# Changing an antibody Fv against a DUF2769 domain-containing protein

Target, a DUF2769 domain-containing protein (possibly one domain) from Candidatus Bathyarchaeota archaeon: MGNKVPDSEENANRCLCPTCPTYKKSQLSGTLFCGRGKAQQKPIQTGCLCPNCPVWKQYSLDSMYYCAMGKSEEL

Starting Fv (H: marks heavy-chain residues, L: light-chain, no prefix the target's; each chain is numbered sequentially): VH: QVQLQESGPGLVAPSQSLSITCTVSGFEEIGNWDNWVRQPPGKGLEWLGMIAEDGTVRYNSALKSRLSISKDNSKSQVFLKMNSLHTDDTARYYCARMYYDYMEYWGQGTTLTVSS VL: DIVLTQSPASLSASVGETVTITCRASGNIHEQVAWYQQKQGKSPQLLVYYNNNFEDGVPSRFSGSGSGTQYSLKINSLQPDDFGSYYCQHLYKAPLTFGGGTKLEIK

The two are predicted to dock like this:
Amino acid sequence: MGNKVPDSEENANRCLCPTCPTYKKSQLSGTLFCGRGKAQQKPIQTGCLCPNCPVWKQYSLDSMYYCAMGKSEEL
Amino acid sequence: QVQLQESGPGLVAPSQSLSITCTVSGFEEIGNWDNWVRQPPGKGLEWLGMIAEDGTVRYNSALKSRLSISKDNSKSQVFLKMNSLHTDDTARYYCARMYYDYMEYWGQGTTLTVSS
Amino acid sequence: DIVLTQSPASLSASVGETVTITCRASGNIHEQVAWYQQKQGKSPQLLVYYNNNFEDGVPSRFSGSGSGTQYSLKINSLQPDDFGSYYCQHLYKAPLTFGGGTKLEIK
């Protein structure tokens, strides 16, 4: 089980997902998938910025592609 | 263009310590993890560990007690230190830099021989 | 730690043949697999990231596939330039372990 990421606007505002290649190529909407769950659109995984994200670091996350995998705490 | 070059002592006696430097040149727009990987002669690749721009490290579980990875961002250098060397530590040592979540850029490696 | 078991350990094939190299993970790696080619005396080169994304310049005769714990790299219509060693690696969570390698010899 991964660490919990609180679903807060502070965390969402720090999320790097909107700038990552998977997000752009897949035309995803939303942010903070590590705390909110899977994207509504199916991701086409082509690169991930999670290990460089301040939220990832603050909450000591250990995985990637949360847009496809869902909440960190459920993994 | 990102380029990596390893430099090290070449030959070291058993029970001594290894120190290898990876010098990185070129630009990346995103923060990067730098990895250490070794390959004994005629054998496969073994991941040793990695370090992020902010100094966060992750280590190979089996070697963690003997490894230290650090960096000096002002010199664009990443360091691998390994204590209590054995002849089994003889290998070619590579550094590799991630682009996003994959190991895109590799140095040419430097050979360490551990021998009496 | 997740262990990757790569097979075969070595393999000889003729130019024009199709070969498949497999990589089995001890736990689910969620398609977070990379494949590397290493020519004798050279550094590894990334071919494939995230299961089926190819680096620029990789010929279309290479294909990556798999899910869960089972992954493969397939090379159709083998060419002389394809000989060397191949490694899988998972990037799901540290330690980011490699498979044992497959030496591909072309005759």

Every structure here is a computer model, and every binding outcome a prediction rather than a measurement.

## Candidate 1

Q: The H:Y100->E variant and the template (the best design so far) are predicted to bind about equally. True or false?

A: False; predicted binding is far worse. In CDR-H3, the tyrosine lies against P21, G47 and L49, whereas the glutamate variant cannot be placed reliably. This nonpolar patch probably suits a ring better than a charge.

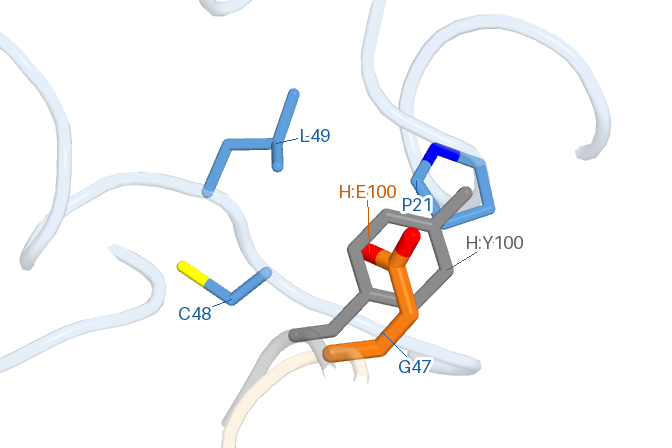
H:Y100->E overlaid on the template's pose near P21, G47 and L49, with the old side chain gray, the new orange and target residues blue. Dashes in these pictures mark polar contacts in a single prediction; only those that persist from model to model count as bonds in the text.

## Candidate 2

Q: Is predicted binding lower or higher after L:N53->Y?

A: Much lower. The CDR-L2 asparagine hydrogen-bonds to the Q45 backbone and touches T46. Tyrosine yields no trustworthy binding arrangement, perhaps because its ring cannot fit where the small amide does.

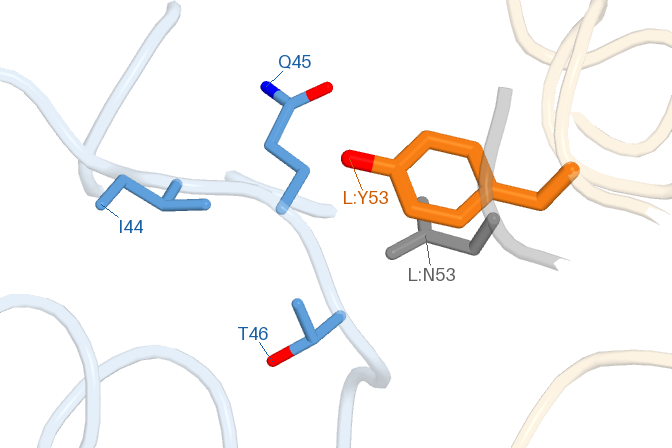
L:N53->Y beside I44, Q45 and T46.

## Candidate 3

Q: Is L:Y50->T expected to harm binding?

A: No; it helps greatly, and this becomes the template. Both CDR-L2 residues contact Q45 and Y65, but the hydrogen bond switches from Q45 to Y65, while L:H30 gains a backbone hydrogen bond to Q45. The smaller side chain may let the light chain settle better.

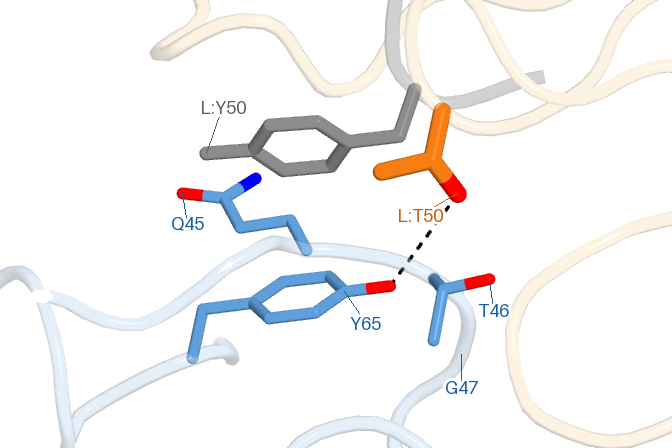
L:Y50->T beside Q45 and Y65.

## Candidate 4

Q: Following H:E53->N + H:D54->I, how does modelled binding compare with the template's?

A: It is better, and both CDR-H2 changes are kept. Position H:53, previously without a stable contact, gains a backbone hydrogen bond to N52, as do H:I30 and H:N32. Isoleucine retains aspartate's contact with K57, adds a backbone hydrogen bond there and touches N52, though H:W33 loses its bond to P51. Shedding two charges may help the loop approach, but neither change is tested alone.

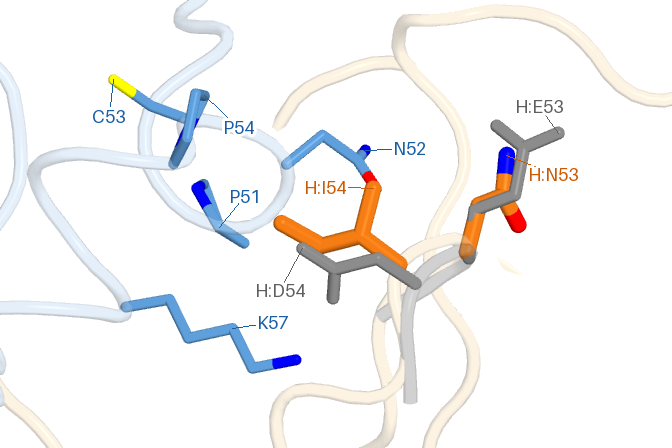
H:E53->N + H:D54->I near N52 and K57, with the old binder overlaid on the new pose.

## Candidate 5

Q: H:D101->E + L:K93->A leaves predicted binding about the same. True or false?

A: False; it is worse. In CDR-H3, glutamate preserves the contacts with M64 and Y65; in CDR-L3, alanine still meets D62 and S63. Elsewhere, H:Y100 loses G47 and H:R58 gains a salt bridge to D62. These mixed shifts do not clearly explain the decline.

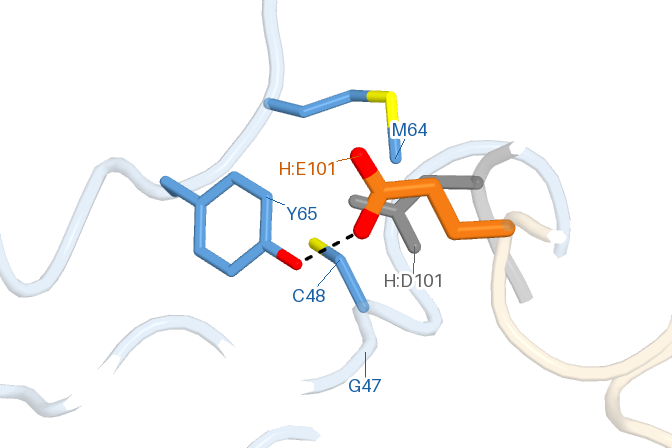
H:D101->E beside M64 and Y65.

## Candidate 6

Q: Does H:I54->G lower or raise computed binding?

A: It lowers it sharply. Isoleucine rests against N52 and K57, whereas glycine only grazes K57, and H:N32, H:A52 and H:N53 lose their contacts with N52. A substantial side chain here probably steadies the surrounding loops.

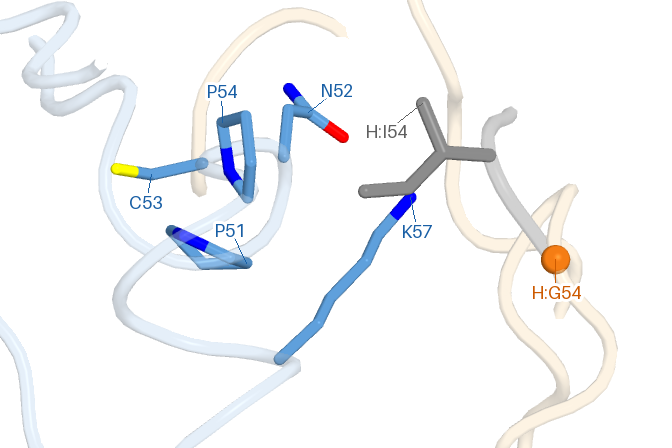
H:I54->G beside N52 and K57.

## Candidate 7

Q: Is H:D101->N deleterious to predicted binding?

A: No, it is neutral, and the template stays. Like aspartate, asparagine touches M64 and Y65 and hydrogen-bonds to Y65, suggesting that the negative charge is dispensable.

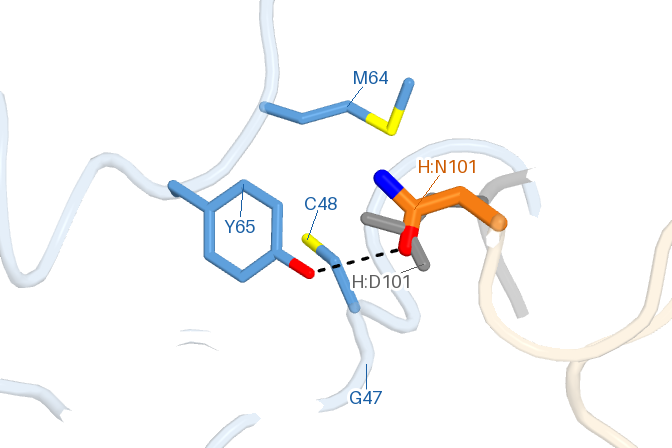
H:D101->N beside M64 and Y65.

## Candidate 8

Q: With L:T50->S + L:Y92->W, how is the Fv expected to bind relative to the template?

A: Comparably, so neither change is kept. By now L:T50 only brushes Q45, so serine has little to lose. In CDR-L3, tryptophan keeps tyrosine's M69 contact and trades a backbone hydrogen bond to S63 for packing.

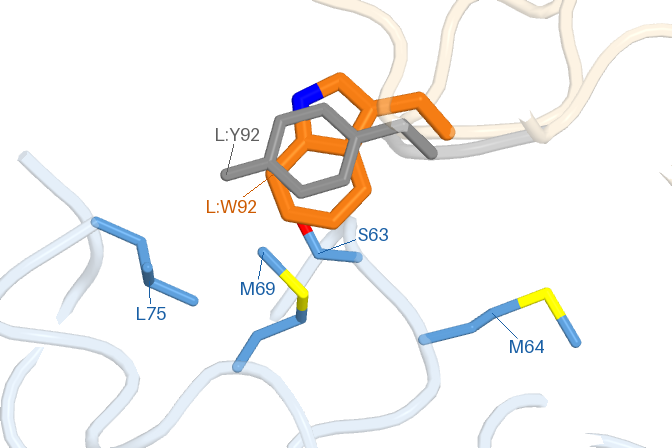
L:Y92->W beside S63 and M69.

## Candidate 9

Q: The H:Y100->F + L:Q32->W variant roughly matches the template in predicted binding. True or false?

A: False; it is far worse. Phenylalanine keeps P21 and G47 but loses L49. In CDR-L1, glutamine touches only Y65, while tryptophan also reaches Q45, M64 and M69. The added bulk may displace the Fv, or the missing hydroxyl may matter; this pair cannot distinguish them.

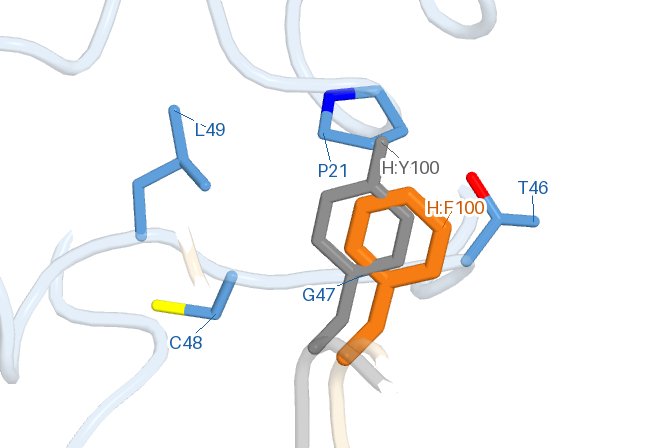
H:Y100->F beside P21, G47 and L49.

## Candidate 10

Q: Is modelled binding lower or higher after L:A94->V?

A: Higher, and valine joins the template. This CDR-L3 position keeps its backbone-to-backbone hydrogen bond with D62 and now also packs against that residue, plausibly filling a small gap. H:R58 gains a hydrogen bond to the W56 backbone.

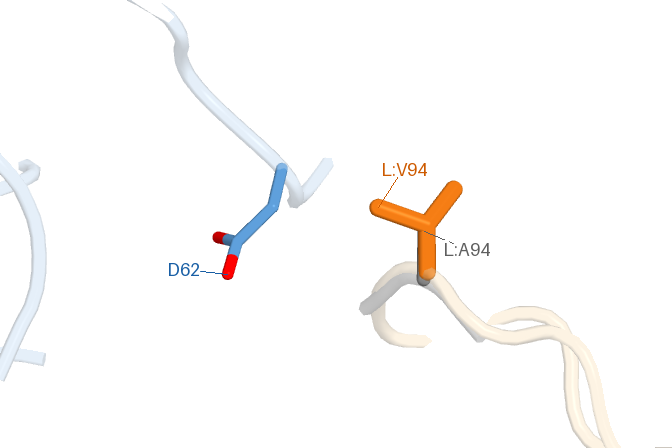
L:A94->V beside D62.

## Candidate 11

Q: Is H:I54->Y predicted to hurt binding?

A: No, it is neutral, and isoleucine stays. Tyrosine retains the backbone hydrogen bond to K57 but leans on P54 instead of N52 and K57, apparently an even exchange.

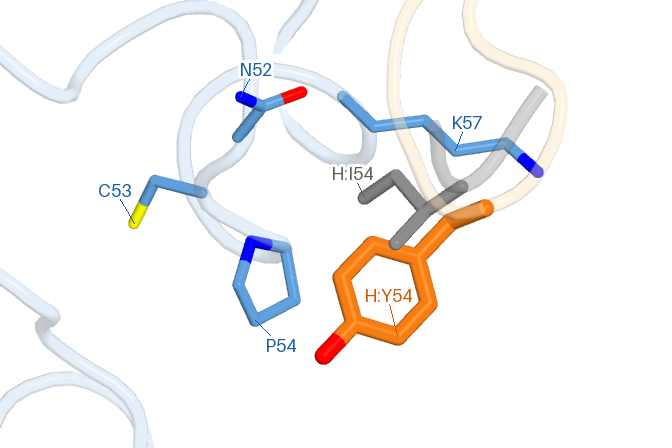
H:I54->Y beside N52, P54 and K57.

## Candidate 12

Q: Following H:W33->Y, how does computed binding compare with the template's?

A: It is similar, and tryptophan stays. Either CDR-H1 ring sits against P51. Tyrosine adds a hydrogen bond to the C48 backbone, but H:I54 loses hold of K57, possibly offsetting the gain.

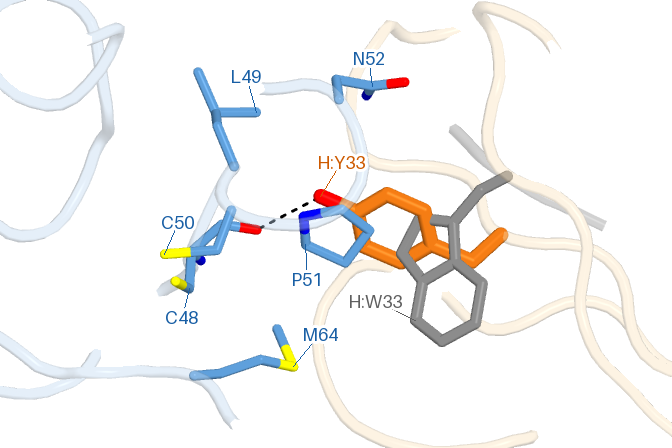
H:W33->Y beside C48 and P51.

## Candidate 13

Q: The H:R58->F + L:K93->N variant is expected to bind about as well as the template. True or false?

A: False; it fares far worse. The CDR-H2 arginine hydrogen-bonds to the W56 and L61 backbones, and the lysine touches D62 and S63. The variant has no dependable placement. Phenylalanine's inability to make those bonds is a plausible cause, though not isolated here.

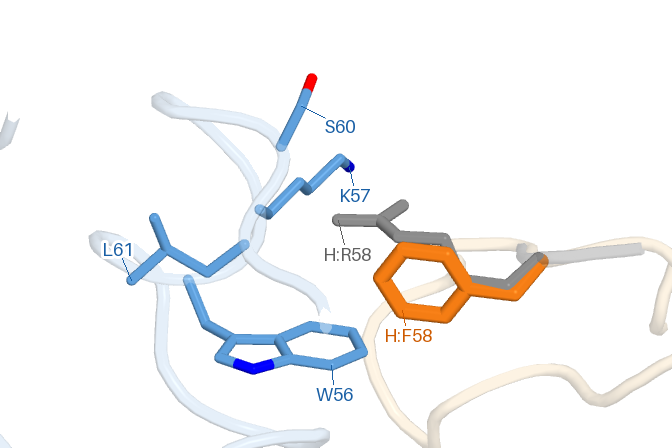
H:R58->F overlaid on the template's pose near W56, S60 and L61.

## Candidate 14

Q: Does predicted binding fall or rise after L:Y92->A?

A: Neither appreciably, and the template stands. A backbone hydrogen bond to S63 gives way to one with M64, so the ring seems to contribute little.

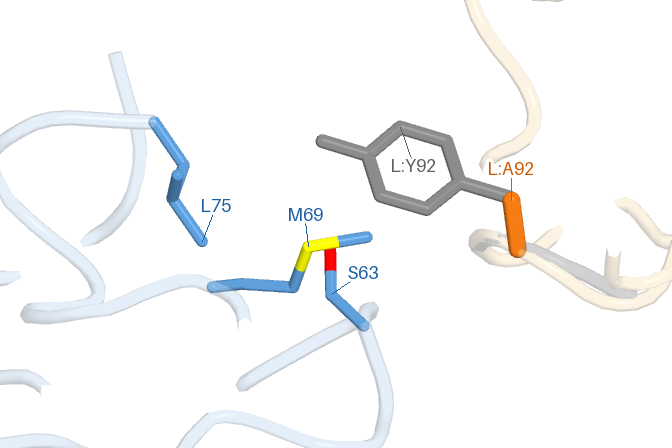
L:Y92->A beside S63, M69 and L75.

## Candidate 15

Q: Is H:T56->Y + H:D101->M deleterious to modelled binding?

A: Yes, severely. In CDR-H2, tyrosine adds N52 to threonine's contacts with W56 and K57. Methionine keeps M64 but loses both packing and hydrogen bonding with Y65. That loss may be responsible, although tyrosine's bulk could also contribute.

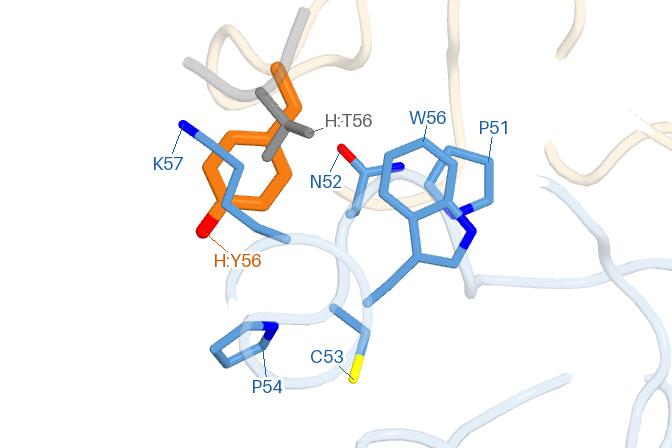
H:T56->Y beside N52, W56 and K57.

## Candidate 16

Q: After H:N53->D + L:Y92->W, how is the Fv predicted to bind compared with the template?

A: Worse. The two positions keep their backbone hydrogen bonds, to N52 and S63 respectively, and tryptophan adds M69, but H:I30 loses L49 and N52. Since candidate 8 tolerates this tryptophan, the charge at H:53 is the likelier cause.

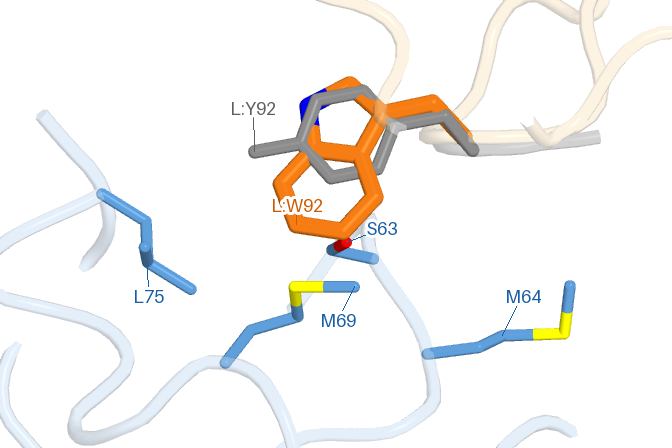
L:Y92->W beside S63, M64 and M69.

## Candidate 17

Q: The H:R58->V variant and the template have about equal predicted binding. True or false?

A: False; the variant is far worse. Valine still touches W56 but gives up S60 and the hydrogen bonds to the W56 and L61 backbones. Arginine's reach and hydrogen-bond donors both appear important.

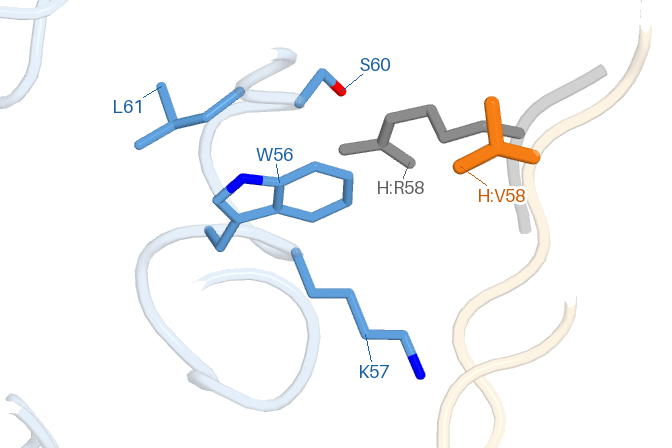
H:R58->V beside W56, S60 and L61.

## What the predictions favor

The best design carries L:Y50->T + H:E53->N + H:D54->I + L:A94->V. Its interface is confidently modelled, and it is predicted to bind far better than the starting Fv.

Final sequence: VH: QVQLQESGPGLVAPSQSLSITCTVSGFEEIGNWDNWVRQPPGKGLEWLGMIANIGTVRYNSALKSRLSISKDNSKSQVFLKMNSLHTDDTARYYCARMYYDYMEYWGQGTTLTVSS VL: DIVLTQSPASLSASVGETVTITCRASGNIHEQVAWYQQKQGKSPQLLVYTNNNFEDGVPSRFSGSGSGTQYSLKINSLQPDDFGSYYCQHLYKVPLTFGGGTKLEIK

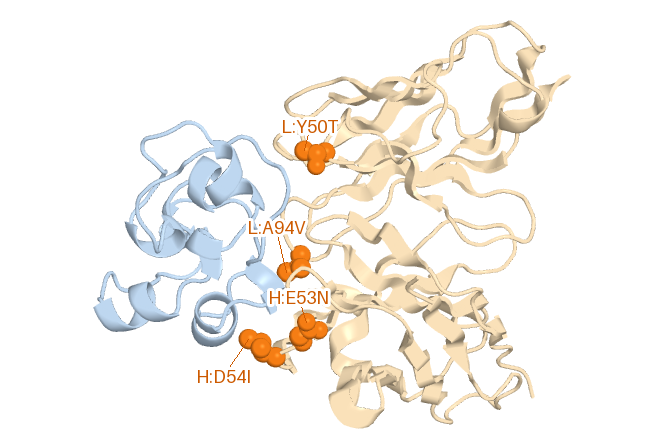
The final complex, with the target pale blue, the binder pale orange and side chains differing from the start as orange spheres.

On the heavy chain, the predictions favor tyrosine at H:100 against P21, G47 and L49, arginine at H:58 reaching the target's backbone, and a short hydrogen-bonding partner for Y65 at H:101. Around P51 to K57, they favor an aromatic ring at H:33, neutral asparagine at H:53 and a sizeable side chain, isoleucine or tyrosine, at H:54.

On the light chain, they favor a small hydroxyl-bearing residue at L:50, asparagine over tyrosine at L:53 and valine at L:94 against D62, while L:92 tolerates varied sizes.

They argue against glutamate at H:100, glycine at H:54 and hydrophobic replacements at H:58. Extra bulk at L:32 or H:56, longer side chains at H:101 and an acid at H:53 also look unfavorable, though that evidence comes only from paired changes.